A surface that sets acidic loop residues beside the oily side chains of short helices poses a double problem: a binder must cover the hydrocarbon while finding partners for any polar groups it takes away from water. Here that surface belongs to a bacterial acyl carrier protein, and the binder is a nanobody. All structures and outcomes are computed rather than measured, so read each binding effect as a prediction.

Target: MTNLTRDDVLQTVRRLIVEVVGDDLDMTGPIELATSFGRDLELESIEFVALAEKLQQHYGDAVDFTAWLADKDLDEIIALTVGDLVEYIAACRS

Starting nanobody: QVQLVESGGGVVQAGGSLRLSCAASGSLSNSLELAWYRQAPGNVRRLVAAIDSFSGSINYEDSVRGRFTISRDNAENTVSLQMNSLKPEDTAIYYCNVVYIDKGAPRFTESWGQGTQVTVSS

Numbering runs sequentially along each chain, without an antibody scheme. Initially, the nanobody's CDR2 loop meets target Glu44, Ser45 and Phe48, while CDR3 lies against target Val49, Thr66, Leu69 and Ala70. Each round makes swaps in the best nanobody so far, called the template.

Q: Where does Ser55→Thr/Phe108→Leu stand relative to the template?

A: Far behind in predicted binding. In the template, Ser55 hydrogen-bonds to target Glu44, and Phe108 covers target Val49, Ala52, Thr66 and Leu69. Branching the first and shrinking the second could disturb both patches, but the variant cannot be placed reliably, so the cause is uncertain.

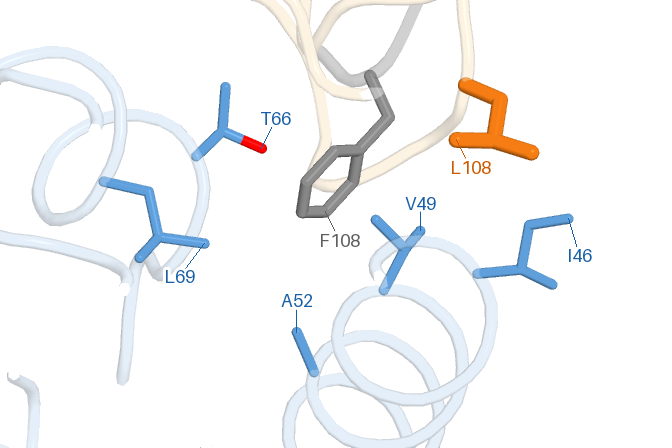
Phe108→Leu near target Val49, Thr66 and Leu69, with the old side chain gray, the new one orange and target residues blue. These views use one predicted model apiece and draw its polar contacts as dashes; the text goes by what most predictions agree on, which may be fewer bonds.

Q: Would Glu33→Ile/Val99→Phe be expected to raise or lower binding?

A: Raise it, most likely by a lot, and this becomes the template. In CDR1, Glu33 only grazed target Ser45, whereas isoleucine rests against Ser45 and Ile46. In CDR3, Phe99 reaches target Val49, where valine made no lasting contact. Removing a carboxylate near an acidic target and adding oily surface may both help, although Phe108 leaves target Ala52.

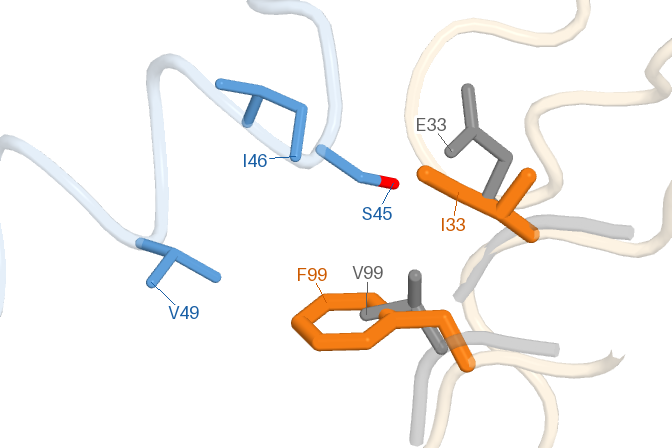
Glu33→Ile/Val99→Phe with target Ser45, Ile46 and Val49.

Q: Can I order Asp52→Lys/Ser53→Ile/Ser55→Glu without worrying about losing binding?

A: No, predicted binding drops sharply. Asp52 sits near the like charge of target Glu44, yet it hydrogen-bonds to both the backbone and side chain of target Ser45. Lys52 holds on to nothing. Glu55 takes over the Ser45 bonds and Ile53 meets target Leu74, but nanobody positions 55 and 57 stop bonding to Glu44. The arrangement of these bonds seems to matter more than simple charge matching.

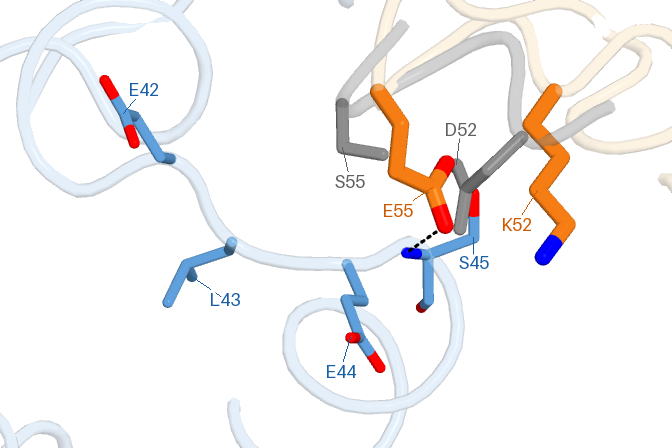
Asp52→Lys/Ser55→Glu beside target Glu44 and Ser45.

Q: How does Phe54→Leu/Lys103→Arg/Phe108→Leu compare with the template?

A: It is modelled far behind. Arg103 forms a salt bridge with target Asp71, but Leu54 gives up target Phe37, Gly38 and Ile78, and Leu108 gives up Thr66. The nanobody's Ile33 and Phe99 also slip off target Ile46 and Val49. One new charge pair apparently cannot repay so much lost packing.

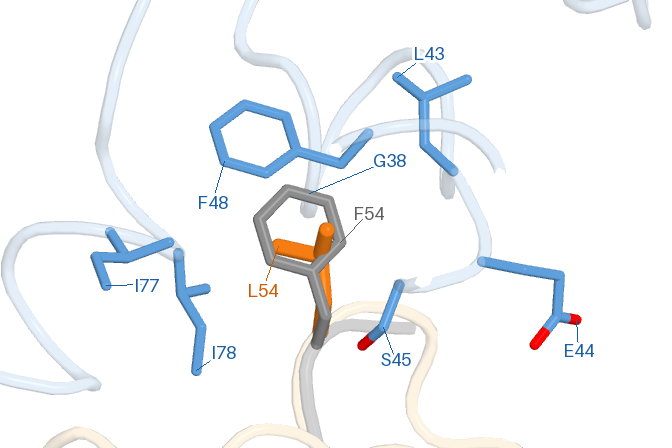
Phe54→Leu among target Leu43, Phe48, Ile77 and Ile78.

Q: Should Leu32→Glu/Asp52→Thr raise or lower binding?

A: Lower it steeply, by prediction, and no dependable complex emerges. Both original residues hydrogen-bond to target Ser45, Leu32 through its backbone. Threonine may be a poor substitute for aspartate's two accepting oxygens, while glutamate brings more negative charge toward an acidic protein.

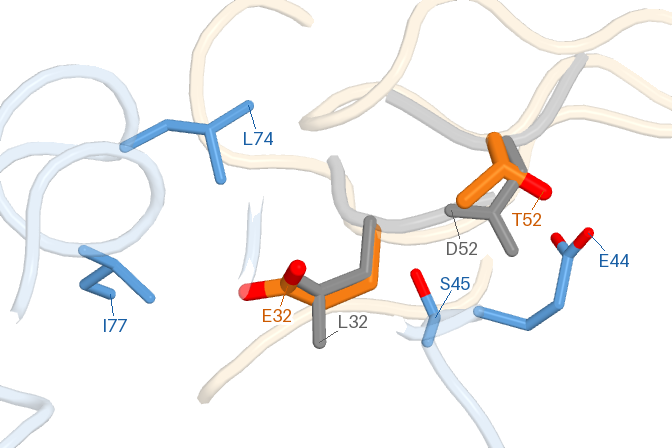
Leu32→Glu/Asp52→Thr laid onto the template's pose, near target Glu44, Ser45 and Leu74.

Q: Can I order Asn30→Pro/Phe54→Thr and expect to keep binding?

A: No, computed binding falls greatly, and the nanobody sits differently. Phe54 filled a hollow lined by target Phe37, Leu43, Phe48, Ile77 and Ile78; threonine, probably too small and polar, makes no stable contact. Pro30 also lacks asparagine's faint touch on target Asp73 and Leu74.

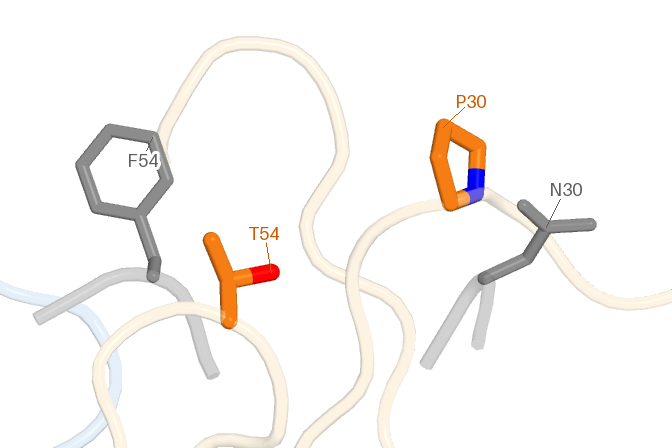
Asn30→Pro/Phe54→Thr with the old binder laid onto the new pose and no target residue near enough to draw.

Q: Would you tell me where Ser31→Met/Leu32→Ser stands?

A: Far behind the template, as modelled. Ser31 only brushed target Leu74, and Leu32 bonded to target Ser45 through backbone atoms that serine also has. Leucine may support the shape of CDR1, but without a trustworthy placement the contacts cannot explain the loss.

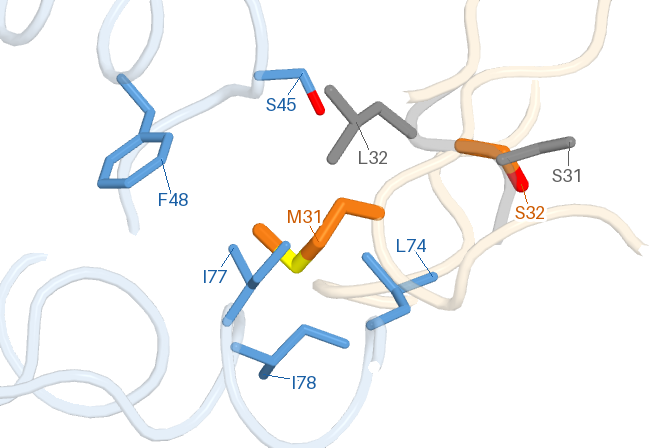
Ser31→Met/Leu32→Ser laid onto the template's pose, near target Ser45, Phe48 and Leu74.

Q: Which way would Ser55→Arg/Phe99→Ile/Ile101→Phe be expected to move binding?

A: Down, most likely. Arg55 turns serine's hydrogen bond with target Glu44 into a salt bridge, and Phe101 adds target Thr66 to Leu69 and Ala70. However, Ile99 no longer reaches target Val49, and the nanobody's Ser57 lets go of Glu44. These losses may outweigh the gains.

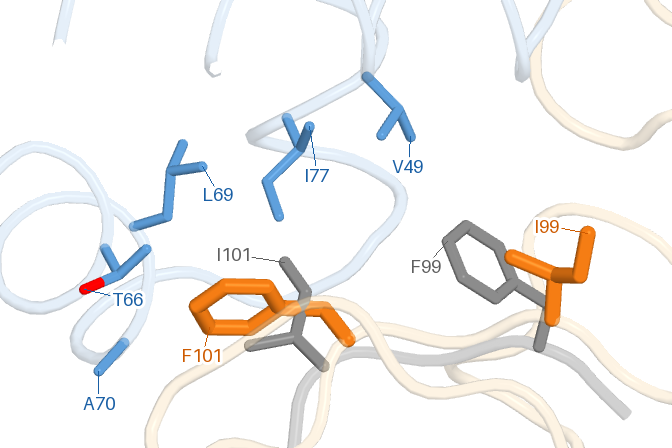
Phe99→Ile/Ile101→Phe with target Val49, Thr66, Leu69 and Ala70.

Q: Is Asn30→Thr/Asp52→Leu/Phe99→Trp safe to order?

A: No, predicted binding drops heavily, with no convincing docked arrangement. Leucine's side chain cannot reproduce the hydrogen bonds from Asp52 to target Ser45, and tryptophan may crowd target Val49. Asn30 had little contact to lose, though no swap is tested alone.

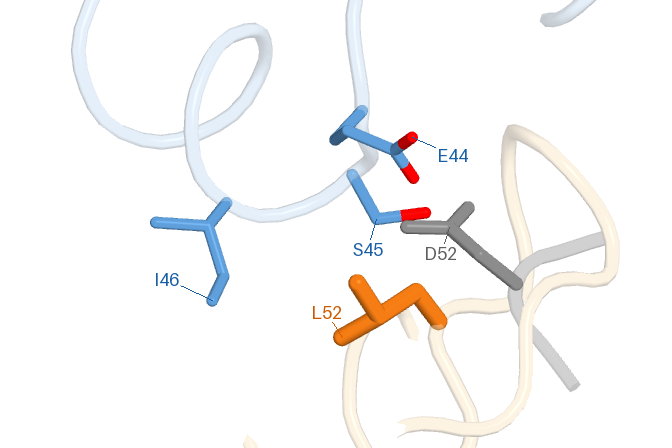
Asp52→Leu beside target Glu44, Ser45 and Ile46.

Q: Where does Ser31→Thr/Asp52→Ser land against the template?

A: Far behind in the prediction. Ser52 keeps the bonds to target Ser45 and adds one to Glu44, while position 31 still skims target Leu74. The nanobody's Phe54 loses target Phe37 and Gly38, hinting at a shifted loop, but the contacts do not readily explain so large a drop.

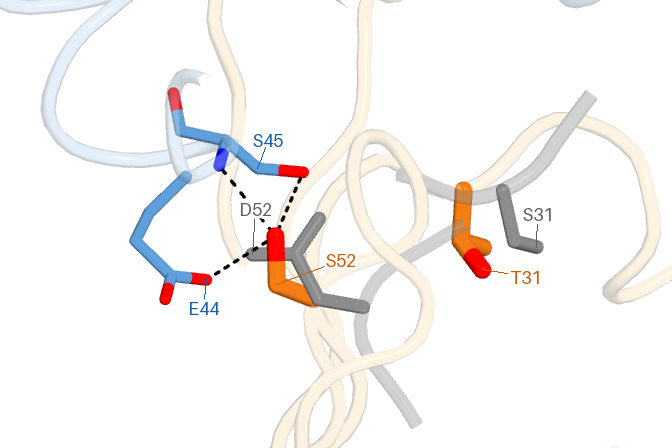
Ser31→Thr/Asp52→Ser with target Glu44 and Ser45.

Q: Would Phe54→Leu/Phe108→Leu be expected to raise or lower binding?

A: Lower it, most likely. Leu54 stays in the hollow but loses target Phe37 and Gly38, Leu108 loses target Thr66, and Phe99 parts from target Val49. The earlier version that also carried Lys103→Arg fared worse still, suggesting that arginine was a cost despite its salt bridge.

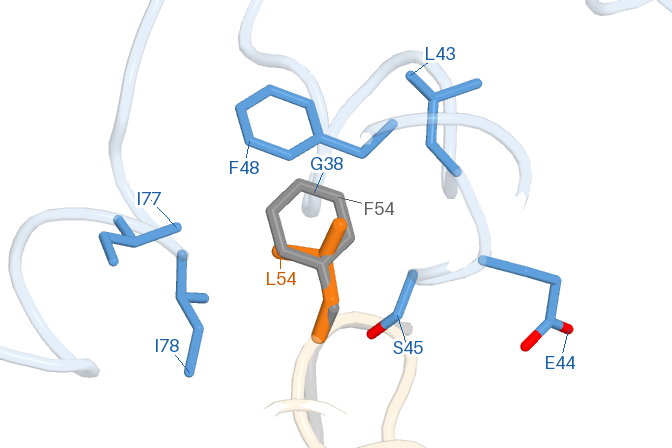
Phe54→Leu with target Gly38, Leu43, Phe48 and Ile78.

Q: Can I order Phe54→Leu/Ile101→Leu without worrying about losing binding?

A: Yes, binding is predicted to improve, and both swaps enter the template. Leu54 gives up target Phe37 and Ile77 but keeps the rest of the hollow. Leu101, branching farther from the backbone than isoleucine, adds target Thr66 to Leu69 and Ala70. Leucine is thus acceptable at 54 in this company, which casts suspicion on Phe108→Leu in the previous round.

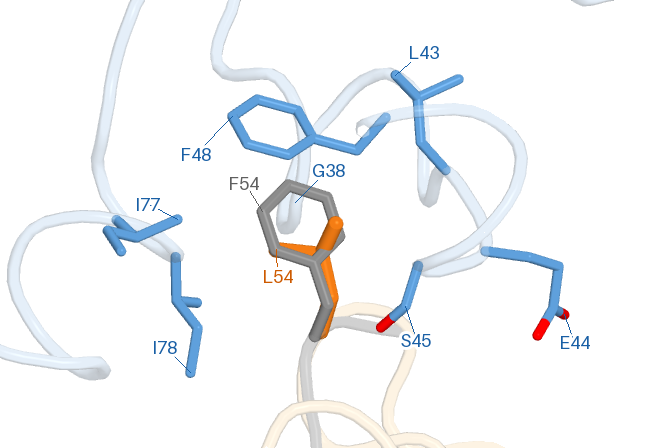
Phe54→Leu with target Gly38, Leu43, Ser45 and Phe48.

Q: Where does Asp52→Arg/Leu101→Tyr stand relative to this template?

A: Far behind in computed binding, with no reliable fit. Arginine cannot accept hydrogen bonds from target Ser45 as aspartate can, and tyrosine may be too bulky where leucine meets target Thr66, Leu69 and Ala70. Either could be responsible.

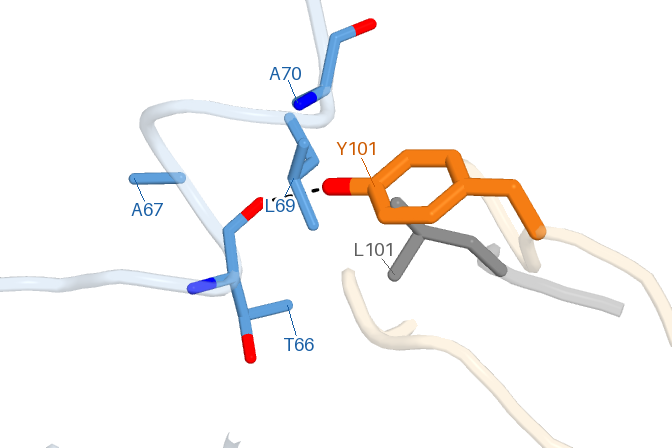
Leu101→Tyr near target Thr66, Leu69 and Ala70.

Q: Should Leu32→Val/Ile33→Val raise or lower binding?

A: Lower it greatly, the prediction says. Val32 keeps the backbone bond to target Ser45 and now leans on that residue, but Val33, one carbon smaller than isoleucine, loses target Ile46 and scarcely reaches Ser45. Lys103 also drops a bond to the backbone of target Lys72. Shorter reach at 33 is one plausible cause.

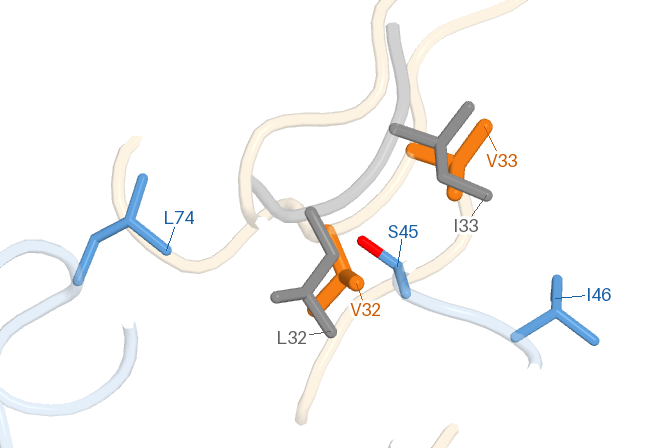
Leu32→Val/Ile33→Val with target Ser45, Ile46 and Leu74.

Q: Can I order Phe99→Ser/Phe108→Tyr and expect to keep binding?

A: No, expect a large loss. Ser99 abandons target Ile46 and Val49, which the ring covered. Tyr108 retains Val49, but it and the nanobody's Leu101 and Pro106 all stop pressing against target Thr66. The two phenylalanines may help seat CDR3 as a whole.

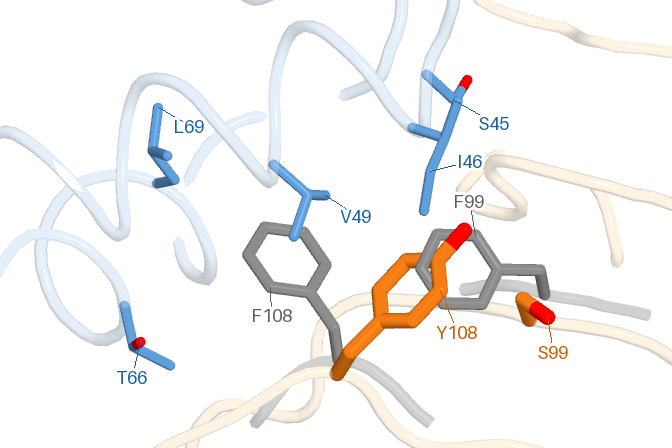
Phe99→Ser/Phe108→Tyr with target Ile46, Val49 and Thr66.

Q: How does Ile33→Phe/Pro106→Asp compare with the template?

A: It is predicted to trail badly. Though larger, Phe33 loses isoleucine's hold on target Ser45 and Ile46, so shape seems to count as well as size. Asp106 makes a backbone bond to target Thr66 and touches Ala67, but lacks proline's packing against Thr66 and Ala70, and may loosen the loop.

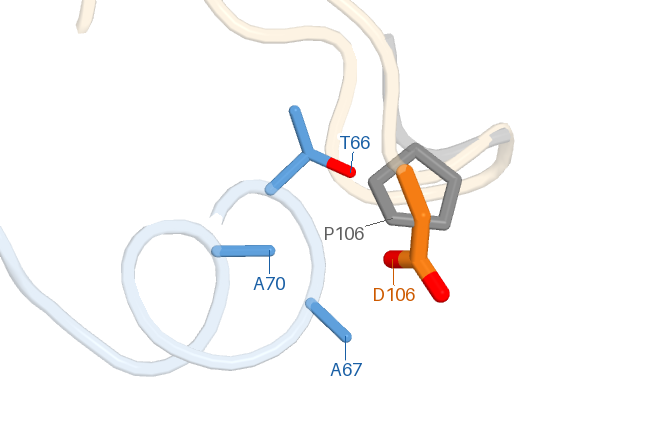
Pro106→Asp beside target Thr66, Ala67 and Ala70.

Q: Which way would Ile33→Ser/Leu101→Ile be expected to move binding?

A: Down, most likely. Small, polar Ser33 leaves target Ser45 and Ile46, and restoring Ile101 forfeits target Thr66. Both swaps remove packing, so they may share the cost.

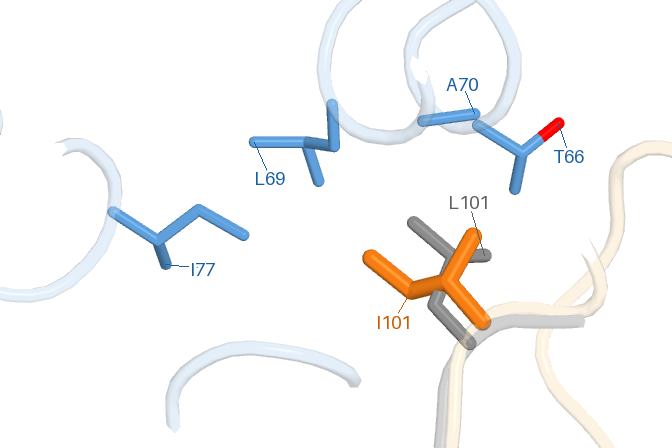
Leu101→Ile with target Thr66, Leu69 and Ala70.

Q: Is Asn30→Ile/Ser53→Asn/Thr109→Glu safe to order?

A: Yes, modelled binding improves, and this becomes the template. Ile30 trades a hydrogen bond to the backbone of target Leu74 for oily contact with Leu74 and Ile77. Asn53 meets Leu74 as serine did, and position 109 stays off the target. Although Leu54 loses target Ile78 and Leu101 loses target Thr66, the new packing at 30 plausibly compensates; its effect is not isolated.

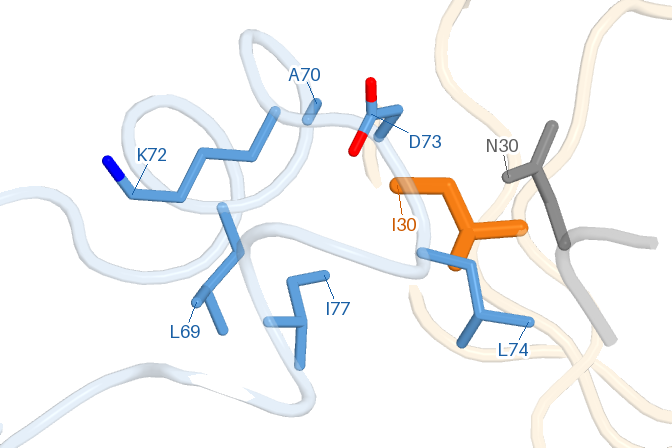
Asn30→Ile near target Asp73, Leu74 and Ile77.

Q: Where does Leu32→Val/Asp52→Pro/Ser55→Pro stand relative to the template?

A: Far behind in predicted binding, with no credible placement. The prolines remove side chains that hydrogen-bond to target Ser45 and Glu44, and may bend CDR2. Val32 kept its backbone bond to Ser45 earlier, but its share here is unknown.

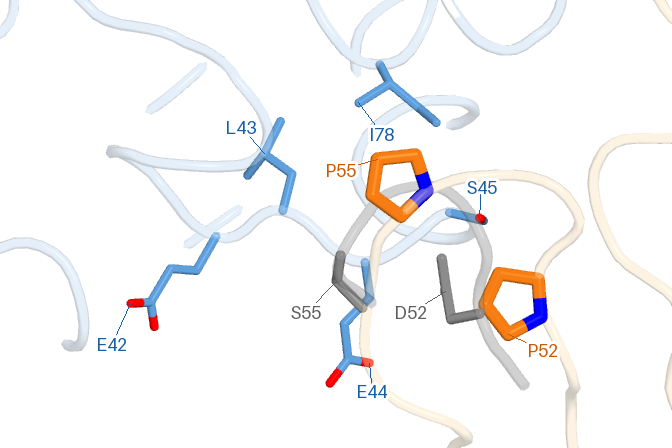
Asp52→Pro/Ser55→Pro beside target Glu44 and Ser45.

The best design overall carries Asn30→Ile/Glu33→Ile/Ser53→Asn/Phe54→Leu/Val99→Phe/Ile101→Leu/Thr109→Glu. It is predicted to bind far better than the start, and its interface is modelled with confidence.

Final nanobody: QVQLVESGGGVVQAGGSLRLSCAASGSLSISLILAWYRQAPGNVRRLVAAIDNLSGSINYEDSVRGRFTISRDNAENTVSLQMNSLKPEDTAIYYCNVFYLDKGAPRFEESWGQGTQVTVSS

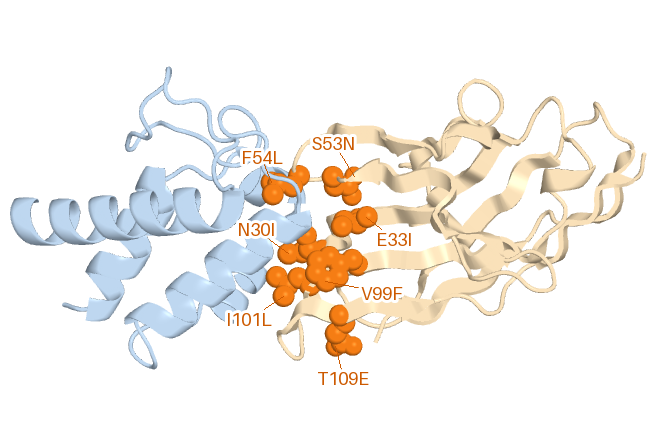
The whole final complex, target pale blue and nanobody pale orange, with side chains that differ from the start as orange spheres.

The predictions favor a compact polar anchor surrounded by fitted hydrophobic side chains. In the anchor, the nanobody's Asp52 and the backbone of Leu32 hold target Ser45, while Ser55 and Ser57 hold target Glu44. Every variant replacing Asp52 fares much worse, though each carries other swaps too.

Around it, they favor isoleucine at 33 against target Ile46, phenylalanines at 99 and 108 over target Val49, and leucine or phenylalanine at 54 in the hollow by target Phe48. Leu101 and Pro106 suit the helix bearing target Ala70, and Ile30 suits target Leu74 and Ile77. They argue against trimming these side chains until they lose their partners, making them polar, or disrupting the anchor for the sake of an opposite charge.